Biochemist: The target is a LytR/AlgR family response regulator transcription factor from Spirosoma.

Target sequence: MQNVFSSSKGKQVRIDPQRVLYMTGDANYCYLHLLDGSVLLMARTLKWYSQRWPHFLRVHKQVLVNPTYARKFTLAPSLRLPSYLIMSNQARVPISRRRLSLVRHQLNDLPYTVVRREELEVAELVG

Starting minibinder sequence: QQEEEEDEEYKQKKIALKIIIKIKELIKEIIKARKKGDEEEEEELIKQLKIELKALISFIRENQ

The two are predicted to dock like this:
């Protein structure tokens, strides 16, 4: 990488996609959640990164994941409740209800648990 | 060329301001959790605050 970012005086800044576990964002910016536990704020959208890192998987309107680090699903007992993808660092990222079937198909090797309705109701009351 | 650089700096400042507002809201939630005595919520919110602060500081340093 020979481009030097103007915002880093005397430093070259580049992001190796292999260092990224997942990304969260909105219409103006995103956070890169890195393997080392650090989080970078970038003035780029998830769409911008999705086009440059096409093997990353969009699991939610606001979440893009690196499937290399996906570990398991926590599936809700009904479509009215959210399901989650568990990353290698134990992060729980939400999966959009509309995307769940596609995400499960693309990550069909991952184990899953189904949360019992009783456990989910207690978690929502505490949370 | 110089106009594009100034527009990018302006966008970056706007992003930083949005994050500062998020941090302010997080601080309010931390205070509320502390008044309720909800130690688990307070600890989780403080963890989120640390992440937001570190990310903001790094963002500012990258852009001067």
């Amino acid at each position: 990488m020979q481009n030097v970012f103007s915002s880093s005086k005397g430093k070259q800044v580049r992001i190796d996609p292999q260092r990224v576990l997942y990304m969260t964002g909105d219409a103006n910016y995103c956070y890169l959640h890195l393997l080392d536990g650090s989080v970078l704020l970038m003035a780029r959208t998830l769409k911008w990164y999705s086009q440059r890192w096409p093997h990353f998987l969009r699991v939610h309107k606001q979440v893009l994941v690196n499937p290399t680090y996906a570990r398991k699903f926590t599936l809700a007992p009904s479509l009215r409740l959210p399901s989650y993808l568990i990353m290698s660092n134990q992060a729980r990222v939400p999966i959009s209800r509309r995307r769940l079937s596609l995400v499960r198909h693309q990550l069909n090797d991952l184990p899953y648990t189904v949360v019992r309705r009783e456990e989910l109701e207690v978690a929502e009351l505490v949370g | 060329q110089q106009e594009e650089e100034e527009d990018e700096e302006y966008k970056q400042k706007k992003i930083a301001l949005k994050i500062i507002i998020k941090i302010k809201e997080l601080i309010k939630e931390i205070i509320k959790a502390r008044k309720k005595g909800d130690e688990e919520e307070e600890e989780e919110l403080i963890k989120q605050l640390k992440i937001e602060l570190k990310a903001l500081i790094s963002f500012i340093r990258e852009n001067q």

Structural biologist: All structures and binding outcomes here are computed predictions, not measurements.

Biochemist: Does predicted binding get worse or better with Ala55→Gly + Gln64→Glu in the binder?

Structural biologist: Worse, most likely. Ala55, in the second helix, rests against target Tyr31, while Gln64 has no lasting contact. The mutant cannot be placed reliably. Glycine may cost both packing and helix stability, though its effect is not isolated.

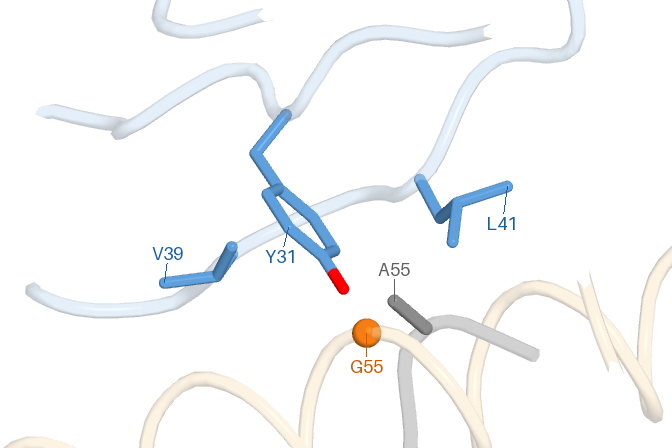
Ala55→Gly near target Tyr31, Val39 and Leu41, with the old side chain gray, the new orange and target residues blue. Dashes in these pictures mark polar contacts in a single prediction; only those that persist from model to model count as bonds in the text.

Biochemist: What happens to modelled affinity with Phe59→Met + Glu62→Gln?

Structural biologist: It falls. Phe59 lies against target Leu41 and Ala43, while Glu62 grazes target Ser7 and Val13. No dependable pose emerges, perhaps because flexible methionine replaces the aromatic ring poorly.

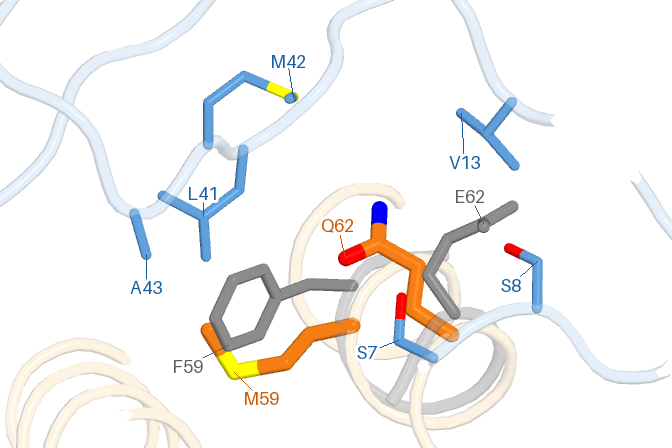
Phe59→Met + Glu62→Gln overlaid near target Ser7, Val13, Leu41 and Ala43.

Biochemist: Characterise the outcome of Ile15→His + Ile19→Val + Glu62→Thr + Gln64→His.

Structural biologist: Impaired binding is predicted. In the first helix, Ile15 covers target Tyr29, Leu41 and Ala43, and Ile19 also meets Tyr29. Polar histidine may suit that greasy patch badly, but the mutant's position is uncertain and any of the substitutions could contribute.

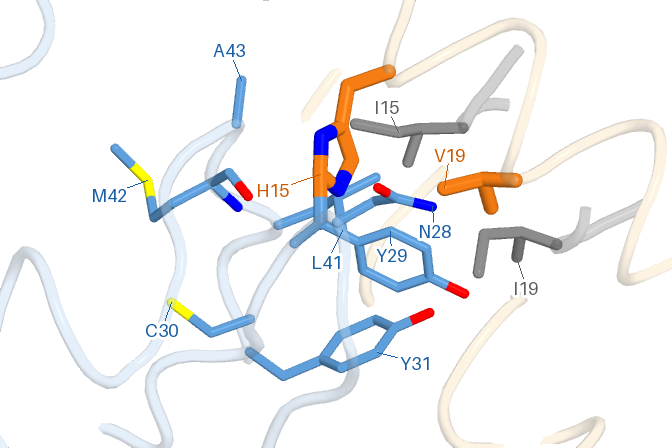
Ile15→His + Ile19→Val near target Tyr29, Tyr31, Leu41 and Ala43.

Biochemist: Judge Ile15→Leu + Leu17→Glu: does predicted binding drop?

Structural biologist: No, it climbs, and this becomes the working design. Leu15 keeps target Tyr29 and Leu41 but leaves Ala43, while position 17 stays off the interface. The binder shifts: its Ile19 moves from target Tyr29 to Leu41, and its Ile51 reaches target His33. Leucine may fit better, or glutamate may suit an exposed site.

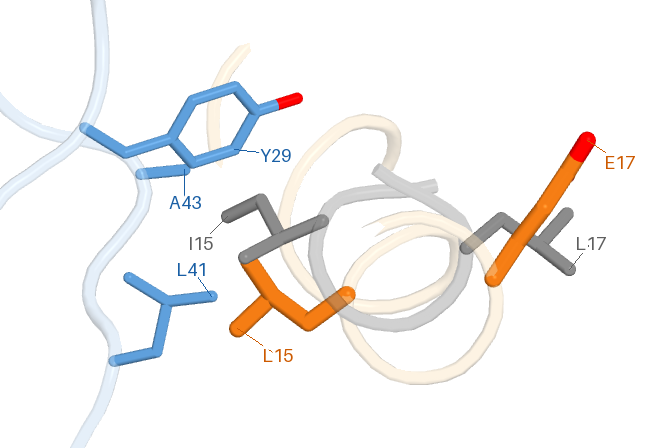
Ile15→Leu + Leu17→Glu overlaid near target Tyr29, Leu41 and Ala43.

Biochemist: Does Glu4→His + Glu9→Gln + Ile51→Asn improve expected affinity?

Structural biologist: No, it drops sharply. Neither glutamate has a steady partner, but Ile51 sits against target Tyr31 and His33. The mutant finds no reliable pose, plausibly because asparagine's polar amide fits those rings poorly.

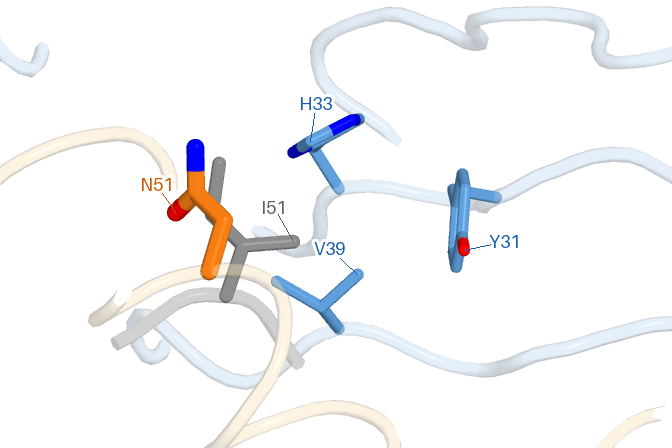
Ile51→Asn near target Tyr31, His33 and Val39.

Biochemist: Were the binder to carry Leu15→Met + Lys54→Leu, how would it fare?

Structural biologist: Likely far worse than the working design, with no trustworthy placement. Leu15 contacts target Tyr29 and Leu41. Lys54 lies along target Val39 and hydrogen-bonds to the backbone of target Gly37. A leucine side chain cannot make that bond, which may explain part of the loss.

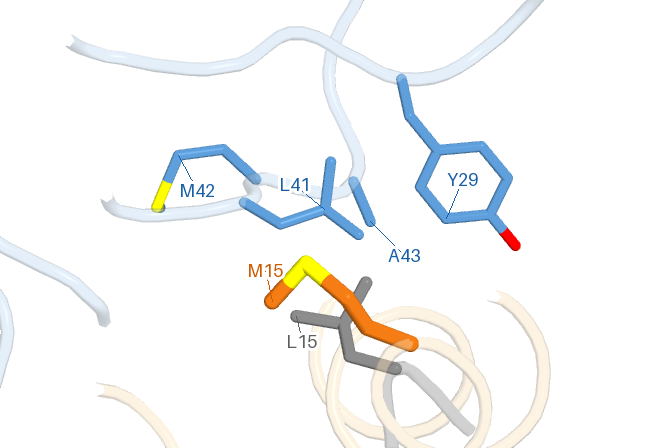
Leu15→Met overlaid near target Tyr29, Leu41, Met42 and Ala43.

Biochemist: Is predicted binding worse or better with Gln12→His + Gln64→Asp?

Structural biologist: Worse, most likely. Neither glutamine holds the target steadily. His12 gains a hydrogen bond to the backbone of target Ser7 and contact with Ser8, while Asp64 stays free. The binder shifts, and the added contacts do not explain the decline.

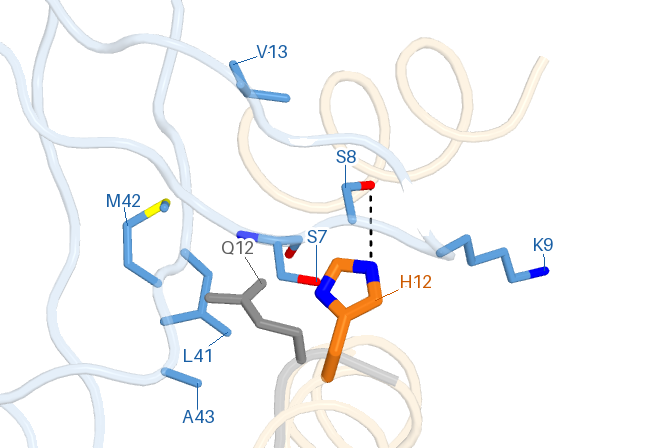
Gln12→His near target Ser7, Ser8 and Leu41.

Biochemist: What happens to computed affinity with Glu8→Gln + Arg61→Met + Glu62→Lys + Gln64→Leu?

Structural biologist: It falls. Glu8 only brushes target Val13 and Arg44, whereas Gln8 hydrogen-bonds to Arg44 and the backbone of target Ala43. The other substituted positions remain out of contact. Losing negative charge near that arginine might matter, but the contacts offer no clear cause.

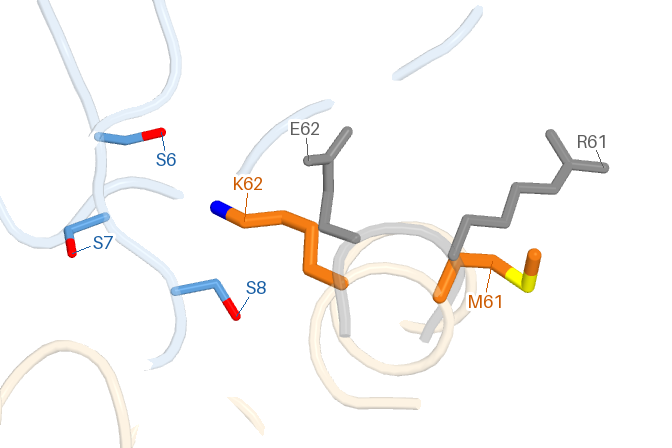
Arg61→Met + Glu62→Lys near target Ser6, Ser7 and Ser8.

Biochemist: How would you characterise Glu9→Ala + Glu52→Lys?

Structural biologist: Impaired binding, by prediction. Glu52 leans on target Tyr31 and hydrogen-bonds to it, while Lys52 hardly reaches it. Ala9 skims target Ser7 and Lys9. The binder also moves and its Lys18 leaves target Tyr29, so the lost bond need not be the cause.

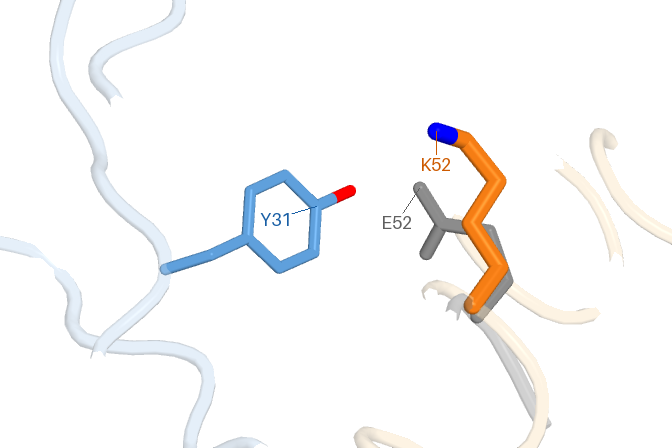
Glu52→Lys beside target Tyr31.

Biochemist: Judge Ile51→Thr + Glu62→Leu: does modelled binding drop?

Structural biologist: No, it climbs, and both substitutions are carried forward. Thr51 keeps target Tyr31 and trades His33 for Val39. Position 62, previously unengaged, now lightly meets target Ser7, Lys11, Val13 and Leu40, and binder Asn63 gains a hydrogen bond to target Ser8. Unlike asparagine, threonine retains isoleucine's beta branch and a methyl group, which may preserve packing.

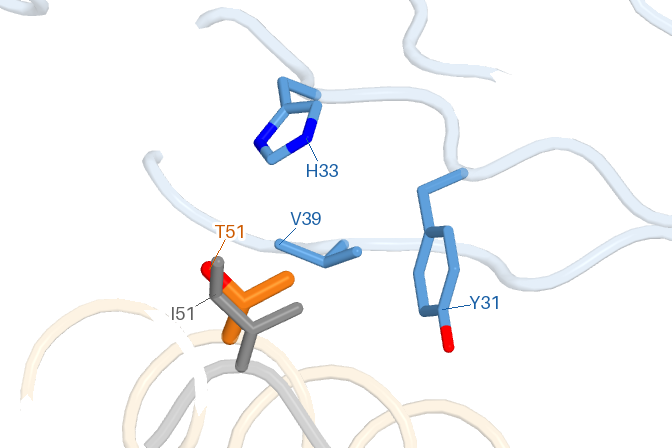
Ile51→Thr near target Tyr31, His33 and Val39.

Biochemist: Does Leu15→Tyr + Glu52→Trp + Leu62→Ala improve predicted affinity?

Structural biologist: No, it drops steeply, and no pose is convincing. Large rings may crowd the places where Leu15 meets target Tyr29 and Leu41 and where Glu52 meets target Tyr31. Alanine also shortens position 62's reach.

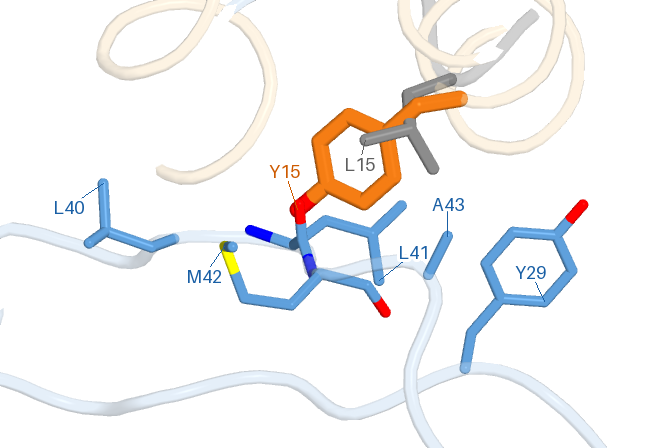
Leu15→Tyr overlaid near target Tyr29, Leu41 and Ala43.

Biochemist: How would a binder carrying Glu5→Asp + Glu9→Ala + Gln12→Leu + Phe59→Tyr fare?

Structural biologist: Likely better, so it becomes the working design. Gln12, which by now hydrogen-bonds to the backbone of target Ser6, gives way to a leucine nestled against target Leu41, Met42 and Ala43. Ala9 settles onto target Ser8, while Asp5 and Tyr59 make only glancing contacts. Burying hydrophobic surface may outweigh the lost salt bridge between binder Lys18 and target Asp26, though no substitution is isolated.

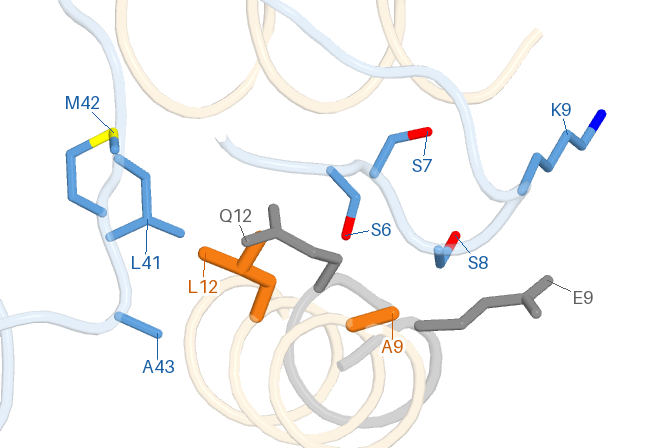
Glu9→Ala + Gln12→Leu near target Ser6, Ser8, Leu41, Met42 and Ala43.

Biochemist: Does expected binding get worse or better with Leu45→Tyr + Glu52→Lys?

Structural biologist: Most likely neither, so the working design stays. Position 45 remains off the interface. Lys52 gives up the hydrogen bond to target Tyr31, while binder Thr51 gains target His33. That bond seems dispensable here.

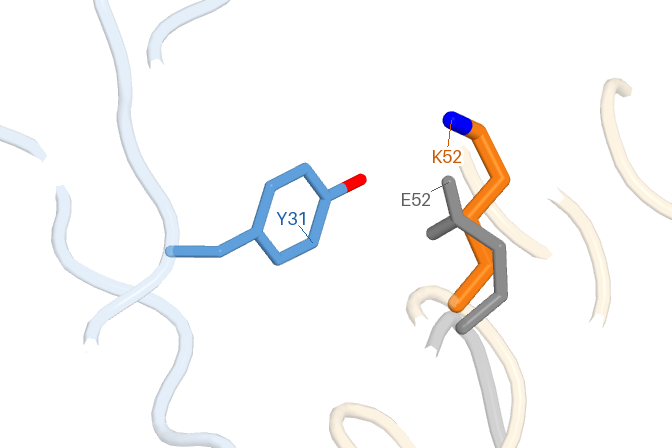
Glu52→Lys next to target Tyr31.

Biochemist: What happens to predicted affinity when Glu52→Ala + Lys54→Gln is introduced?

Structural biologist: It falls. Ala52 loses the bond to target Tyr31, while Gln54 retains lysine's contacts with target Gly37 and Val39. Since the previous mutant tolerates losing that bond, alanine's small size or the missing charge at 54 may matter more.

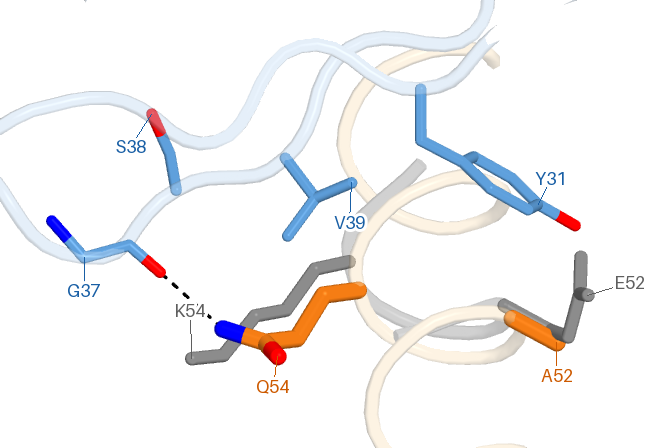
Glu52→Ala + Lys54→Gln near target Tyr31, Gly37 and Val39.

Biochemist: Characterise the outcome of Tyr59→Thr + Asn63→Trp.

Structural biologist: Severely impaired binding is predicted. Tyr59 only grazes target Ser8, but Asn63 hydrogen-bonds to that serine's side chain and backbone, and its own backbone bonds to target Lys9. The mutant has no reliable placement. Tryptophan probably cannot reproduce this compact network, and threonine may weaken the helix.

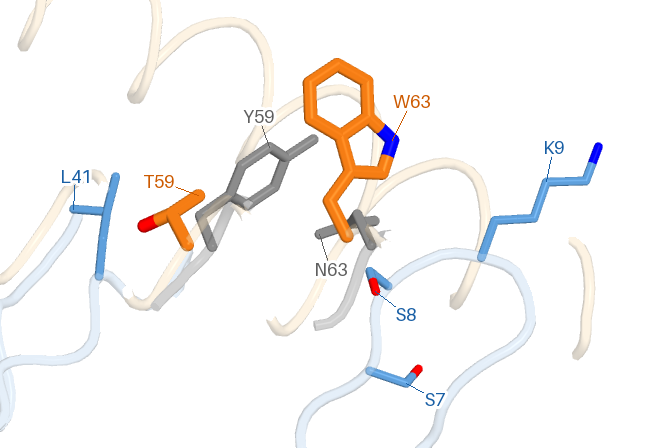
Tyr59→Thr + Asn63→Trp near target Ser7, Ser8, Lys9 and Leu41.

Biochemist: Judge Ile19→Leu + Ile21→Pro + Glu52→Lys: does computed binding drop?

Structural biologist: No, it climbs, making this the working design. Leu19 sits more loosely on target Tyr31 and Leu41 than isoleucine does, Lys52 loses the Tyr31 bond, and position 21 stays out of contact. Binder Thr51 gains target His33, but it also does so in the neutral Lys52 mutant. The contacts do not explain this gain, and proline usually disrupts helices.

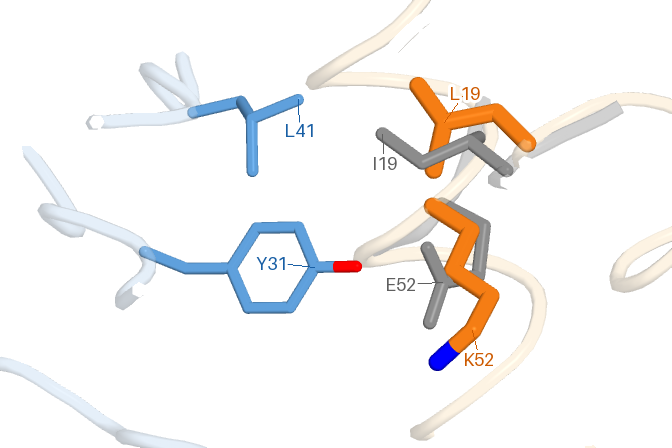
Ile19→Leu + Glu52→Lys near target Tyr31 and Leu41.

Biochemist: Does Lys11→Met + Tyr59→Ala + Leu62→Trp improve modelled affinity?

Structural biologist: No, it drops greatly. Met11 skims target Tyr29 and Ala43, Ala59 loses tyrosine's faint contact with target Ser8, and Trp62 meets target Val13 as leucine does. The binder shifts, possibly from removing one ring and adding a larger one nearby.

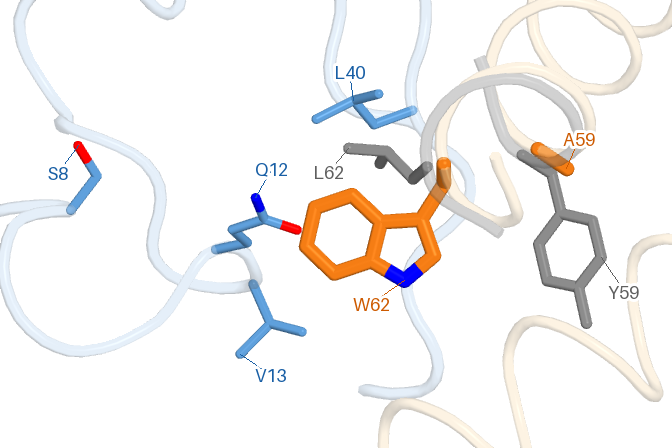
Tyr59→Ala + Leu62→Trp near target Ser8, Val13 and Leu40.

Biochemist: Were the binder to carry Lys14→Arg + Leu45→Tyr, how would it compare?

Structural biologist: Likely on par with the working design, which is retained. Neither position engages the target before or after. Binder Lys11 gains contact with target Ala43 and a hydrogen bond to the backbone of target Asn28, without evident benefit.

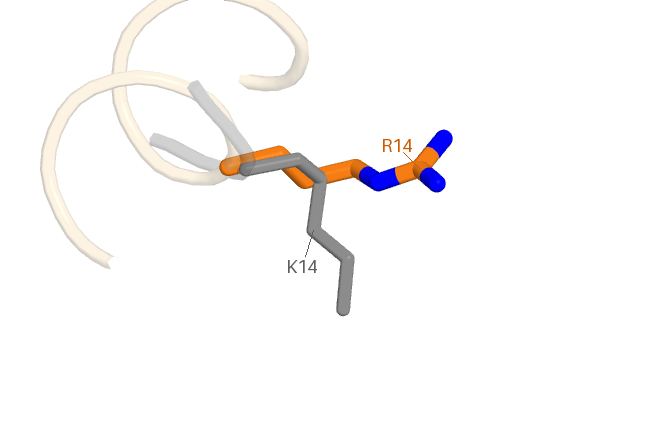
Lys14→Arg, with no target residue close enough to draw.

Biochemist: Is predicted binding worse or better with Ala16→Leu + Lys54→Tyr + Leu62→Phe?

Structural biologist: Much worse, most likely. Ala16 just reaches target Leu41, Lys54 holds target Gly37 and Val39, and Leu62 rests on target Val13. Every replacement is bulkier, so crowding is plausible, but there is no dependable pose to confirm it.

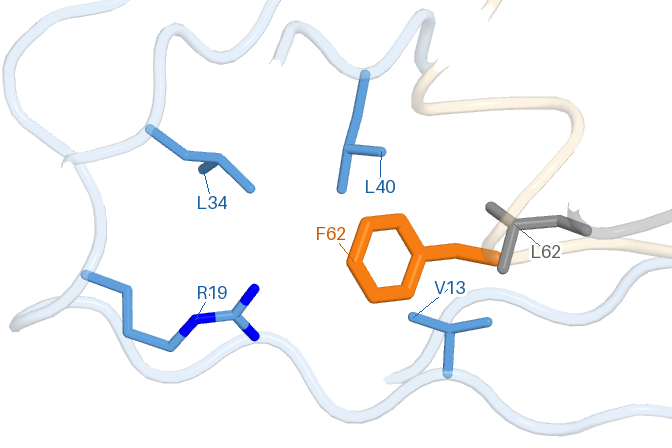
Leu62→Phe overlaid near target Val13, Arg19, Leu34 and Leu40.

Biochemist: Which design is best overall?

Structural biologist: The working design that acquires Ile19→Leu + Ile21→Pro + Glu52→Lys, predicted to bind far better than the start. It also carries Asp5, Ala9, Leu12, Leu15, Glu17, Thr51, Tyr59 and Leu62.

Final sequence: QQEEDEDEAYKLKKLAEKLIPKIKELIKEIIKARKKGDEEEEEELIKQLKTKLKALISYIRLNQ

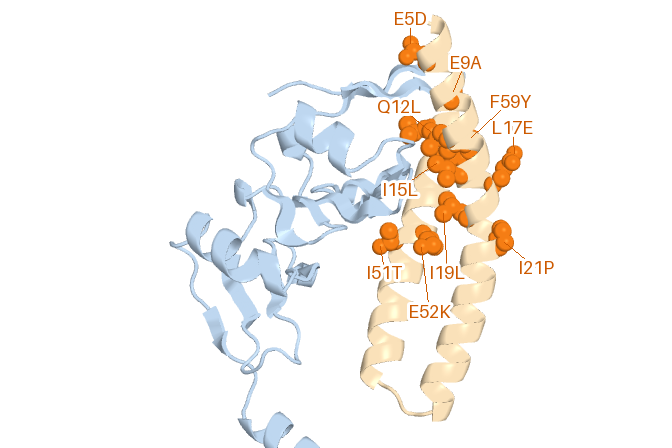
The final complex, with the target pale blue, the binder pale orange and side chains that differ from the start as orange spheres.

Biochemist: What does this target want from a binder?

Structural biologist: The predictions favor medium-sized hydrophobic side chains on and beside the target's strands: Leu12 on target Leu41 and Met42, Leu15 on target Tyr29 and Ala43, and Leu62 on target Val13. Compact Thr51 and Ala55 sit against target Tyr31, with Thr51 also reaching target His33.

Polar contacts surround that core in the confidently modelled interface. Binder Lys54 and Ser58 hydrogen-bond to the target backbone at Gly37 and Val39 respectively, Asn63 to target Ser8, and Lys22 to target Tyr29. Binder Glu8 and Glu43 form salt bridges with target Arg44 and Arg92. Binder positions 22, 43 and 58 are never varied, so their importance is untested.

The predictions also favor keeping an aromatic ring at binder position 59, while 52 can take glutamate or lysine, depending on context. They disfavor mutants with aromatics at 15 or 62, asparagine at 51, glycine at 55, tryptophan at 63, or a replacement for Lys54. Each of those comes with other substitutions, so these cautions remain inferences.